The target was a GAF domain-containing protein from Deinococcus, possibly a single domain of it, with this sequence: MTHNPALARERRVALVRDLGILDTPPEQSFDLVAQGLARVYQVPVAMVTFLDQDRQFIKAVAGTDARHRPLTETFCQHTLSSDSVLVIPDLIEDDRGQHHPLVTGPPHVRFYAGAPILVDGVHVGTLCIFDLMPRTLSPQQVDGLAQLARMVAITVQARRYGPAILLEAPRSTAKQNPDR

The starting design was a minibinder of 69 residues: MEADIAFELLGFFLSHVQEVDSMEEFFERFRKAYGDSDEVRAAIEFYRNDPEFREAFEKFKKMLEELER

Predicted starting complex, target first:
């Protein structure tokens, strides 16, 4: 088993590009996810994002007009090191955020949480929320963000492999896809 | 699937999750809103039979119920 970071990055980038989601127009269904996320967590900004080689593609956002950012200028890059939800309760107290232009300057972001979107165990994106005030999340809120990210991942995967896979396995037995 | 039918289901869920008590009630509302086509039926069956989606749906719904207190 290889632990080569460059190979892991190449596999991730190849998969996210294979999903057919990058640089596609805004879609109401993704916008509803972002809007629902912002409403559920009562935060001013929420995003459904996908992480390309050197940039974040923002497929949907509630609360701002952002569409793209260089990956190194995102908080979401820090989710790539773990499969767990990243919670930064106060960005001015965290090395990953305290010098960021959106923290030190307008709009003075204070809170970040990001749940990895994992397809086949690979980080293709991040479901994230931001606030202008420090926040904590209960364990249930952290788990809820992770579960929503899981539902997004399942949905993105179904969109990619959808009807053909469903039609080819009419009696999904033994949790295998027998060729019929 | 129609490119967006899978995401239509998830977006619809987030818009209606506080109004339904179960995943089956949610699927019924989705079918009524989007029509009873082969594509809608296939999408519903895919998610209904996916244990990970069912677990995630129920855990997310439980989290929402706790936030409403």
């Amino acid at each position: 088993m290889t632990h080569n970071p460059a190979l892991a990055r190449e596999r991730r980038v190849a998969l996210v590009r294979d999903l057919g989601i990058l640089d596609t127009p805004p879609e109401q269904s993704f916008d509803l996810v972002a809007q629902g996320l912002a409403r559920v967590y009562q935060v001013p900004v929420a995003m459904v994002t996908f992480l390309d080689q050197d940039r974040q593609f923002i497929k949907a956002v509630a609360g701002t007009d952002a569409r793209h950012r260089p990956l190194t200028e995102t908080f979401c890059q820090h989710t790539l090191s773990s499969d767990s939800v990243l919670v930064i309760p106060d960005l001015i107290e965290d090395d990953r955020g305290q010098h960021h232009p959106l923290v030190t300057g307008p709009p003075h972001v204070r809170f970040y949480a990001g749940a990895p979107i994992l397809v086949d165990g690979v980080h293709v994106g991040t479901l994230c929320i931001f606030d202008l005030m420090p926040r904590t999340l209960s364990p249930q809120q952290v788990d809820g963000l992770a579960q929503l990210a899981r539902m997004v991942a399942i949905t993105v995967q179904a969109r990619r492999y959808g009807p053909a896979i469903l039609l080819e396995a009419p009696r999904s037995t033994a949790k295998q896809n027998p060729d019929r | 699937m129609e490119a967006d039918i899978a995401f239509e289901l998830l977006g619809f869920f987030l818009s209606h999750v506080q109004e339904v008590d179960s995943m089956e009630e949610f699927f019924e509302r989705f079918r009524k809103a989007y029509g009873d086509s082969d594509e809608v039926r296939a999408a519903i069956e895919f998610y209904r039979n996916d244990p990970e989606f069912r677990e995630a749906f129920e855990k997310f719904k439980k989290m929402l119920e706790e936030l409403e207190r």

The site was mostly helical. On the target it took in a stretch from Glu27 to Tyr41, a longer one from Gln140 to Arg159, and Leu166 and Leu167 beyond. Nonpolar residues such as Val33, Leu148, Met151 and Ile154 lay among charged ones such as Asp143, Arg150 and Arg159, and the binder met them with its helices 1, 3 and 4. All structures and effects on binding described here were computed, and none was measured. Each variant was made from the running best, which at first was the starting design.

## Variant 1: E45R

The substitution E45R reversed a charge on binder helix 3, where Glu45 had no lasting contact with the target. The variant was predicted to bind about as strongly as the starting design and was not kept. Arg45 also stayed clear of the target, which probably explains the indifference to charge. Binder Tyr47 lost its packing against target Ile154 at no apparent cost.

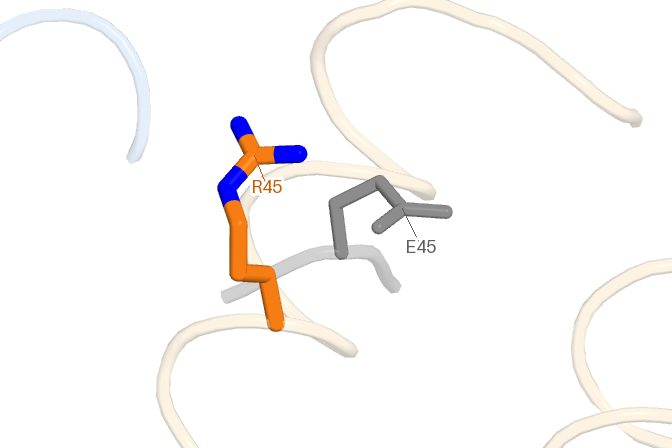
E45R, with the old side chain in gray and the new one in orange; target residues are blue in the close-ups, but none lies near enough to be drawn here. The close-ups each come from a single predicted structure, whose polar contacts are dashed; a bond that most other predictions lack is treated as absent in the text.

## Variant 2: A56S

Ala56, on binder helix 4, rested against target Gln147, Arg150 and Met151. Carrying A56S, the modelled complex appeared about as stable as the running best, which stayed in place. Ser56 formed a hydrogen bond to Gln147 and still touched Met151, but no longer Arg150, and binder Tyr47 again left target Ile154. The site evidently had room for a hydroxyl group, although the new bond may only have repaid the cost of taking that group out of water.

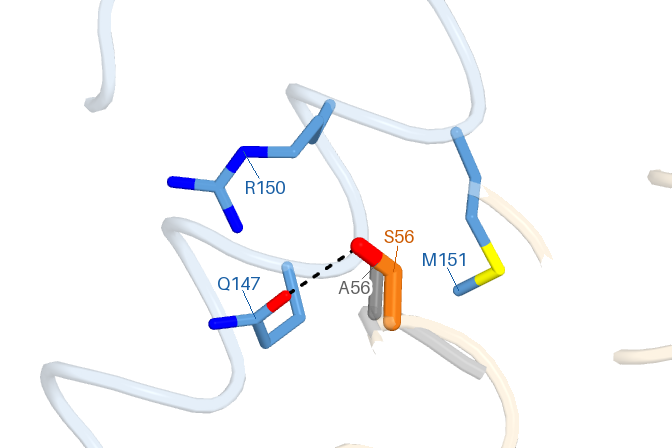
A56S beside target Gln147, Arg150 and Met151.

## Variant 3: F7M

The ring of Phe7, on binder helix 1, covered target Ser29, Phe30, Val33, Val152, Thr155 and Val156. In the F7M variant, the binder's predicted hold on the target was essentially unchanged, and the substitution was set aside. The binder shifted, Met7 reached only Ser29, Phe30 and Thr155, and the contact of binder Tyr47 with target Ile154 lapsed. The ring's contacts with the valines thus seemed dispensable.

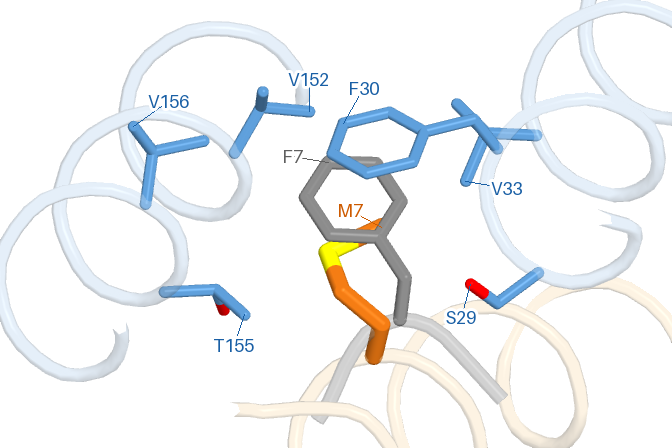
F7M with target Ser29, Phe30, Val33, Val152, Thr155 and Val156.

## Variant 4: F60S

Phe60, on binder helix 4, lay against target Gly144, Leu148 and Met151. The F60S variant was predicted to bind far less strongly and was dropped. It could not be placed on the target with confidence, so its contacts were unknown. A glycine leaves a hollow on a helix surface that a large ring can fill, and serine probably left this nonpolar patch uncovered.

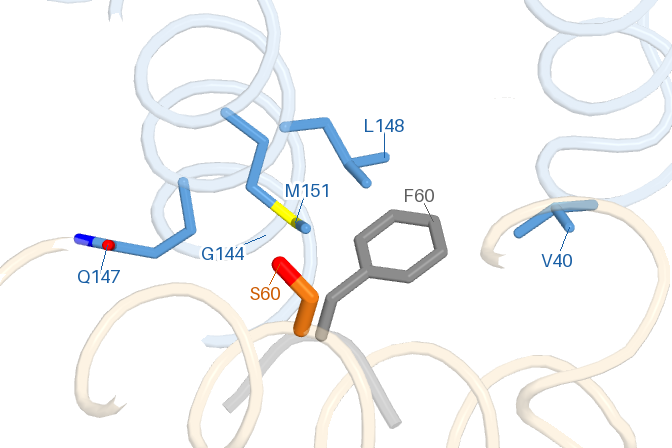
F60S with target Val40, Gly144, Gln147, Leu148 and Met151.

## Variant 5: E55F

Glu55, also on binder helix 4, only grazed target Arg150. With E55F, the computed complex appeared much less stable than the running best, and the variant was discarded. No reliable binding position emerged. So faint an original contact hardly explained the size of the loss, though the substitution did remove a negative charge near an arginine and put a bulky nonpolar ring in polar surroundings.

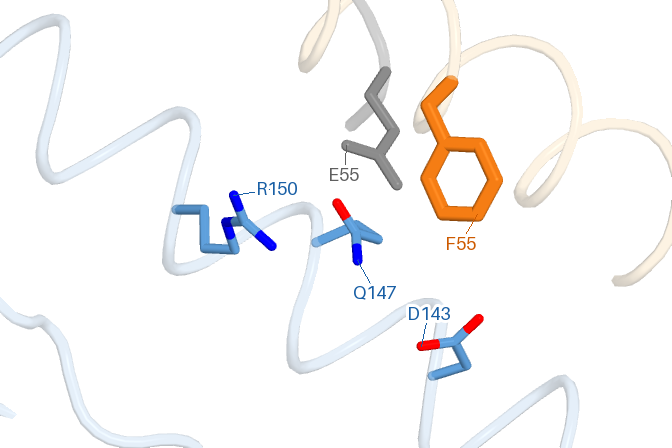
E55F near target Asp143, Gln147 and Arg150.

## Variant 6: D4G and F7L

This variant combined D4G and F7L on binder helix 1. Asp4 formed a salt bridge with target Arg159 while lying near the like charge of target Glu27, and Phe7 covered the patch around target Phe30 and Thr155. The binder's predicted hold was weaker, and neither substitution was kept.

In a shifted complex, Gly4 had no persistent contact, Leu7 touched target Phe30, Thr155 and Arg159, and binder Phe46 reached target Pro163. The lost salt bridge, the poor helix-forming tendency of glycine or the altered packing of leucine could each have contributed, and the variant did not separate them.

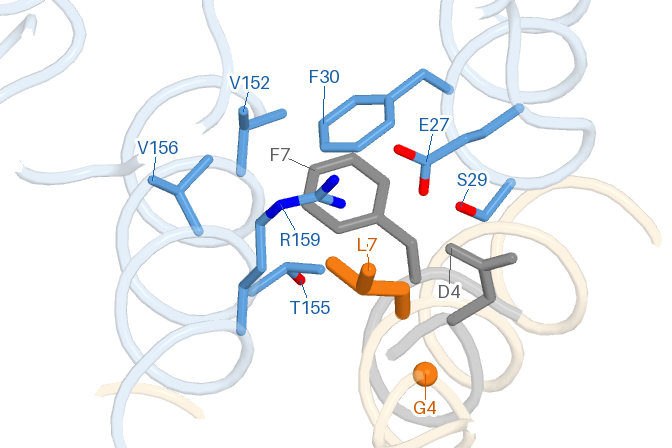
D4G and F7L with target residues including Glu27, Phe30, Thr155 and Arg159.

## Variant 7: A6R

Ala6, on binder helix 1, lightly brushed target Thr155 and Ala158. The A6R variant was expected to bind less strongly and was not retained. Arg6 lay against Ala158 and the binder moved: its Phe60 gained target Val40, while its Phe46 and Tyr47 lost target Leu166 and Ile154, respectively. The long side chain may have been too large for the gap, displacing helix 3.

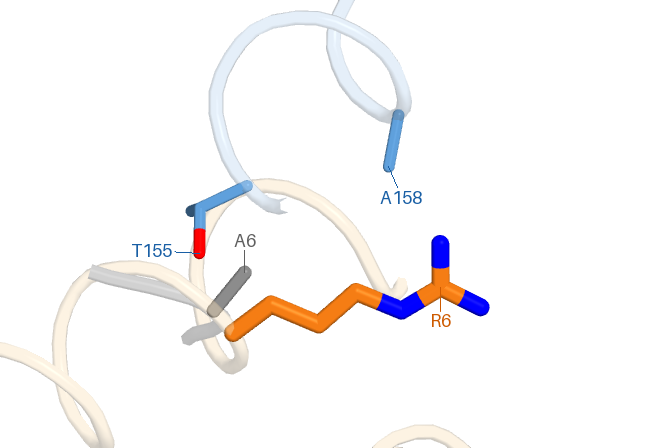
A6R near target Thr155 and Ala158, with the old binder laid onto the new pose.

## Variant 8: F60M

F60M put a flexible nonpolar chain in place of the binder ring that covered target Gly144, Leu148 and Met151. The complex was predicted to be far less stable than the running best, which was retained. As with serine, the binder's position was uncertain. Nonpolar character alone was apparently insufficient, suggesting that the breadth and rigidity of the ring mattered.

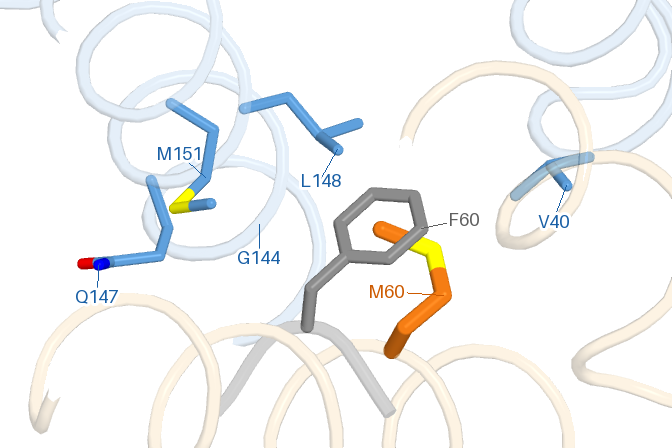
F60M with target Val40, Gly144, Gln147, Leu148 and Met151.

## Variant 9: D4E and E52I

D4E lengthened the binder side chain that paired with target Arg159 near Glu27. E52I, on helix 4, replaced a glutamate in marginal contact with target Arg150 and Ile154. The binder's computed hold was much weaker, and both substitutions were abandoned. With no trustworthy model of the complex, the loss could not be assigned to either. Like E55F, however, this variant traded an acid near Arg150 for a nonpolar residue.

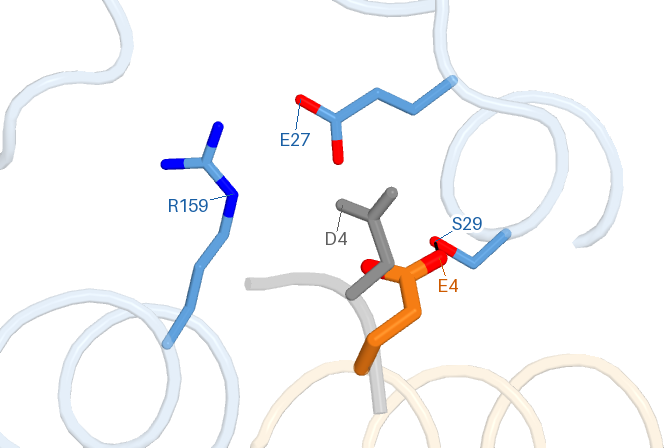
D4E, one of the two substitutions, near target Glu27, Ser29 and Arg159.

## Variant 10: F53Q

Phe53, on binder helix 4, sat against target Met151 and Ile154. The F53Q variant was predicted to bind far less strongly and went no further. It had no well-defined position on the target. A polar amide was probably a poor partner for these nonpolar side chains, and the ring may also have supported the binder's own core.

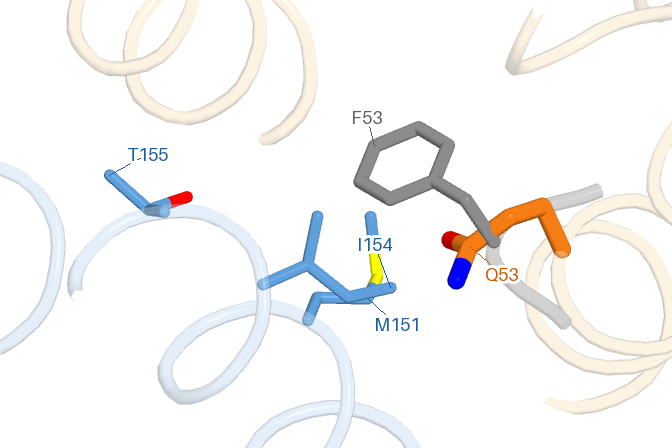
F53Q beside target Met151, Ile154 and Thr155.

## Variant 11: K59R

Lys59, on binder helix 4, leaned on target Gln147. Carrying K59R, the modelled complex appeared more stable, and this variant became the running best. Arg59 kept the contact with Gln147 and added a salt bridge to target Asp143. Since both residues are positive, the gain probably came from arginine's longer reach and broad guanidinium group, which seemed to outweigh the like charge of nearby target Arg150.

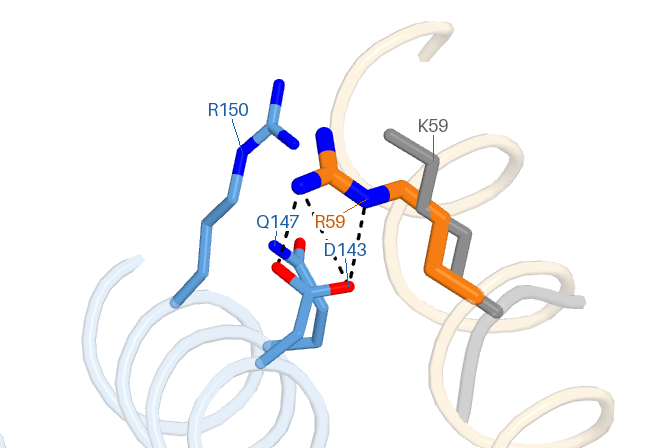
K59R with target Asp143, Gln147 and Arg150.

## Variant 12: L10R

Leu10, on binder helix 1, nestled among target Val33, Met151, Val152 and Thr155. In the L10R variant, the predicted hold on the target was far weaker, and leucine was retained. No dependable arrangement of the two proteins was found. Arginine would likely have had to bury its charge in a largely nonpolar pocket with no acid to balance it.

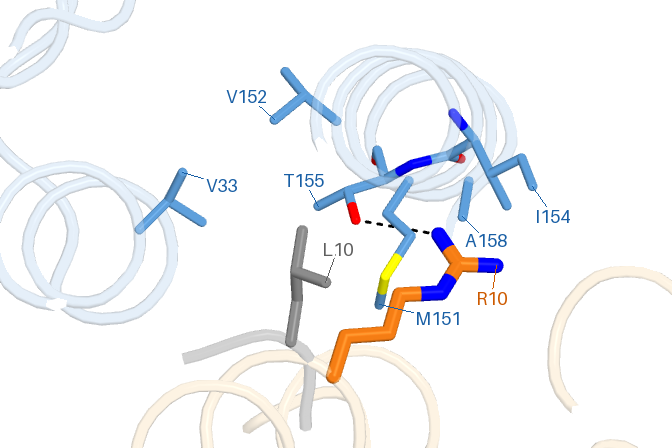
L10R among target Val33, Met151, Val152, Ile154, Thr155 and Ala158.

## Variant 13: F7E

In the running best, binder Phe7 touched target Ser29, Phe30, Thr155, Val156 and Arg159. The F7E variant was predicted to bind more strongly and became the running best, with K59R carried forward. Glu7 still lay against Phe30 and Thr155 and formed a salt bridge with Arg159, despite the like charge of target Glu27 nearby. The result agreed with the tolerance of methionine here: the ring was apparently not essential, and a charge partner for Arg159 seemed more useful.

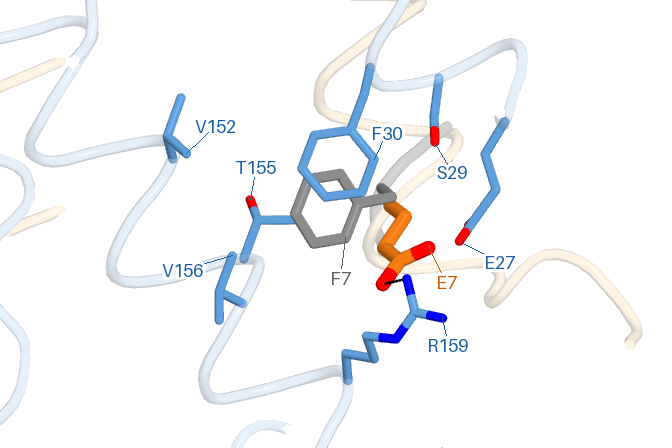
F7E with target residues including Glu27, Phe30, Thr155 and Arg159.

## Variant 14: E45R

E45R was now made in the design carrying F7E and K59R, where binder Glu45 just reached target Leu167. The computed complex appeared about as stable as the running best, so the substitution was left out. Arg45 merely skimmed target Leu166, and binder Glu2 gained a contact with target Pro163. Position 45 again seemed too peripheral for its charge to matter.

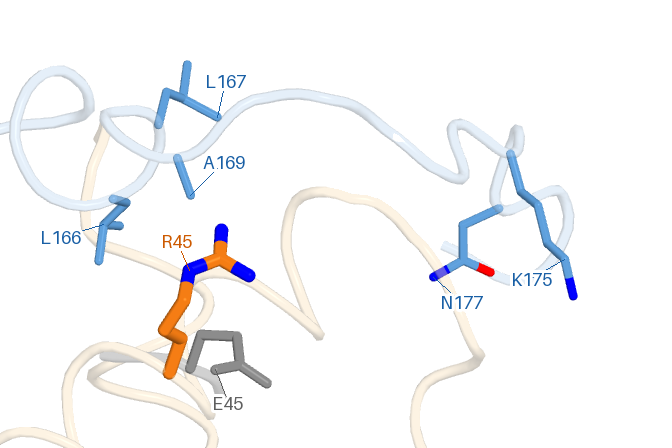
E45R near target Leu166, Leu167, Ala169, Lys175 and Asn177.

## Variant 15: M63L

Met63, on binder helix 4, fitted against target Tyr41, Gln140, Gln141 and Gly144. With M63L, the binder's predicted hold was much weaker, and methionine stayed. Leu63 kept the other contacts but did not reach Tyr41, and binder Leu67 lost target Gln141. The shorter, branched side chain probably could not enter as deeply and may have unsettled the end of the helix.

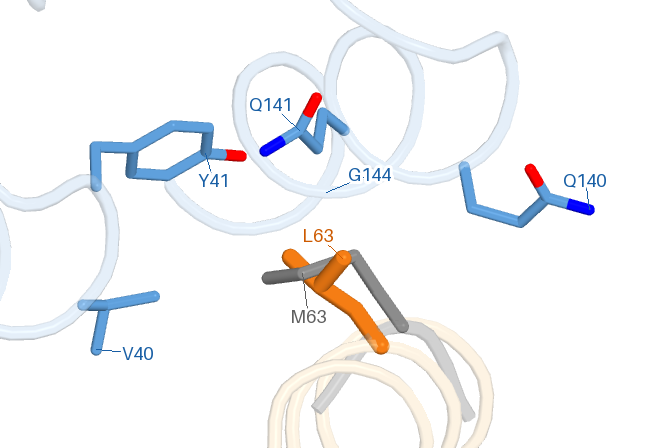
M63L with target Val40, Tyr41, Gln140, Gln141 and Gly144.

## Variant 16: D4N and F46Y

This variant paired D4N on binder helix 1 with F46Y on helix 3. Asp4 by then had no lasting target contact, while Phe46 lay against target Ile154, Ala158 and Leu166. The variant was predicted to bind more strongly and became the running best.

Tyr46 preserved the ring's contacts and added a hydrogen bond to the backbone of Ile154, and binder Ala42 came against Leu166. Asn4 made only slight contact with target Glu27. The new hydrogen bond was a plausible source of the gain, as was the removal of a negative charge near Glu27, but neither substitution was tested alone.

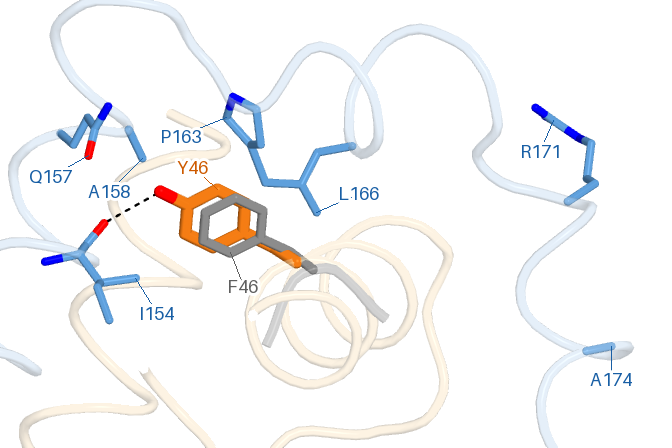
F46Y, one of the two substitutions, with target residues including Ile154, Ala158 and Leu166.

## Variant 17: F60Q

Binder Phe60 now rested on target Gly144 and Leu148. Carrying F60Q, the modelled complex appeared less stable than the running best, and the substitution was not adopted. Gln60 stayed against Gly144 and formed a hydrogen bond to its backbone, but lost Leu148. Binder Leu14 also lost target Val33, and the salt bridge from binder Glu55 to target Arg150 disappeared. Like serine and methionine, glutamine apparently could not match the ring's coverage of this patch.

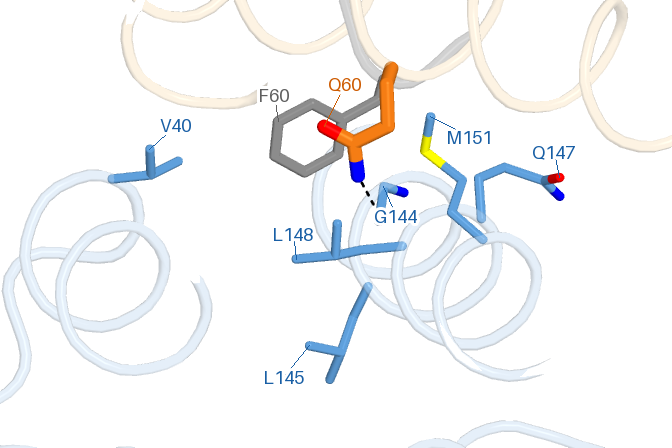
F60Q with target Val40, Gly144, Leu145, Gln147, Leu148 and Met151.

## The final design

The best design overall was variant 16, carrying D4N, F7E, F46Y and K59R: MEANIAEELLGFFLSHVQEVDSMEEFFERFRKAYGDSDEVRAAIEYYRNDPEFREAFERFKKMLEELER

Its interface was modelled with confidence, and it was predicted to bind far more strongly than the starting design.

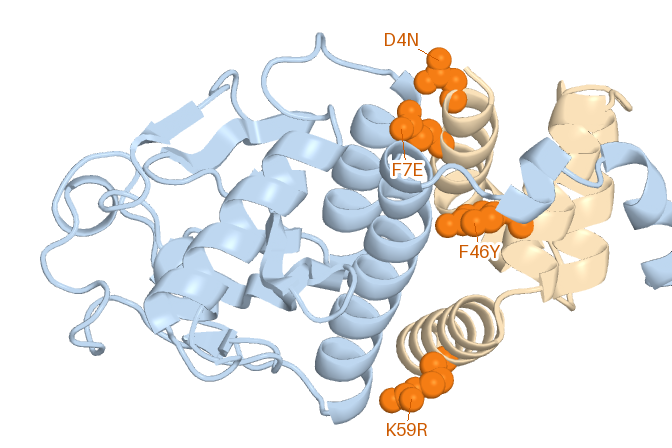
The whole final complex, with the target in pale blue, the binder in pale orange and the side chains that differ from the start as orange spheres.

The predictions favored a well-fitted nonpolar center. Binder Leu10 lay among target Val33, Met151 and Val152, Phe53 against Met151 and Ile154, Phe60 over Gly144 and Leu148, and Met63 against Tyr41. Shape seemed to count as well as nonpolar character, with a broad ring preferred at position 60 and a long unbranched chain at 63. Binder Phe13, Leu14 and Tyr47 also lined the interface but were never varied.

Around this center, the predictions favored partners for the target's charges: binder Glu7 for Arg159, Arg59 for Asp143 and probably Glu55 for Arg150. Binder Tyr46 offered both a ring and a hydrogen bond at target Ile154, though its benefit was seen only together with Asn4. Binder position 45 accepted either charge, and position 56 accepted alanine or serine. The predictions disfavored a charge at binder position 10, a polar residue at 53 or 60, a long side chain at 6, and nonpolar replacements for the acids near target Arg150, more clearly at 55 than at 52.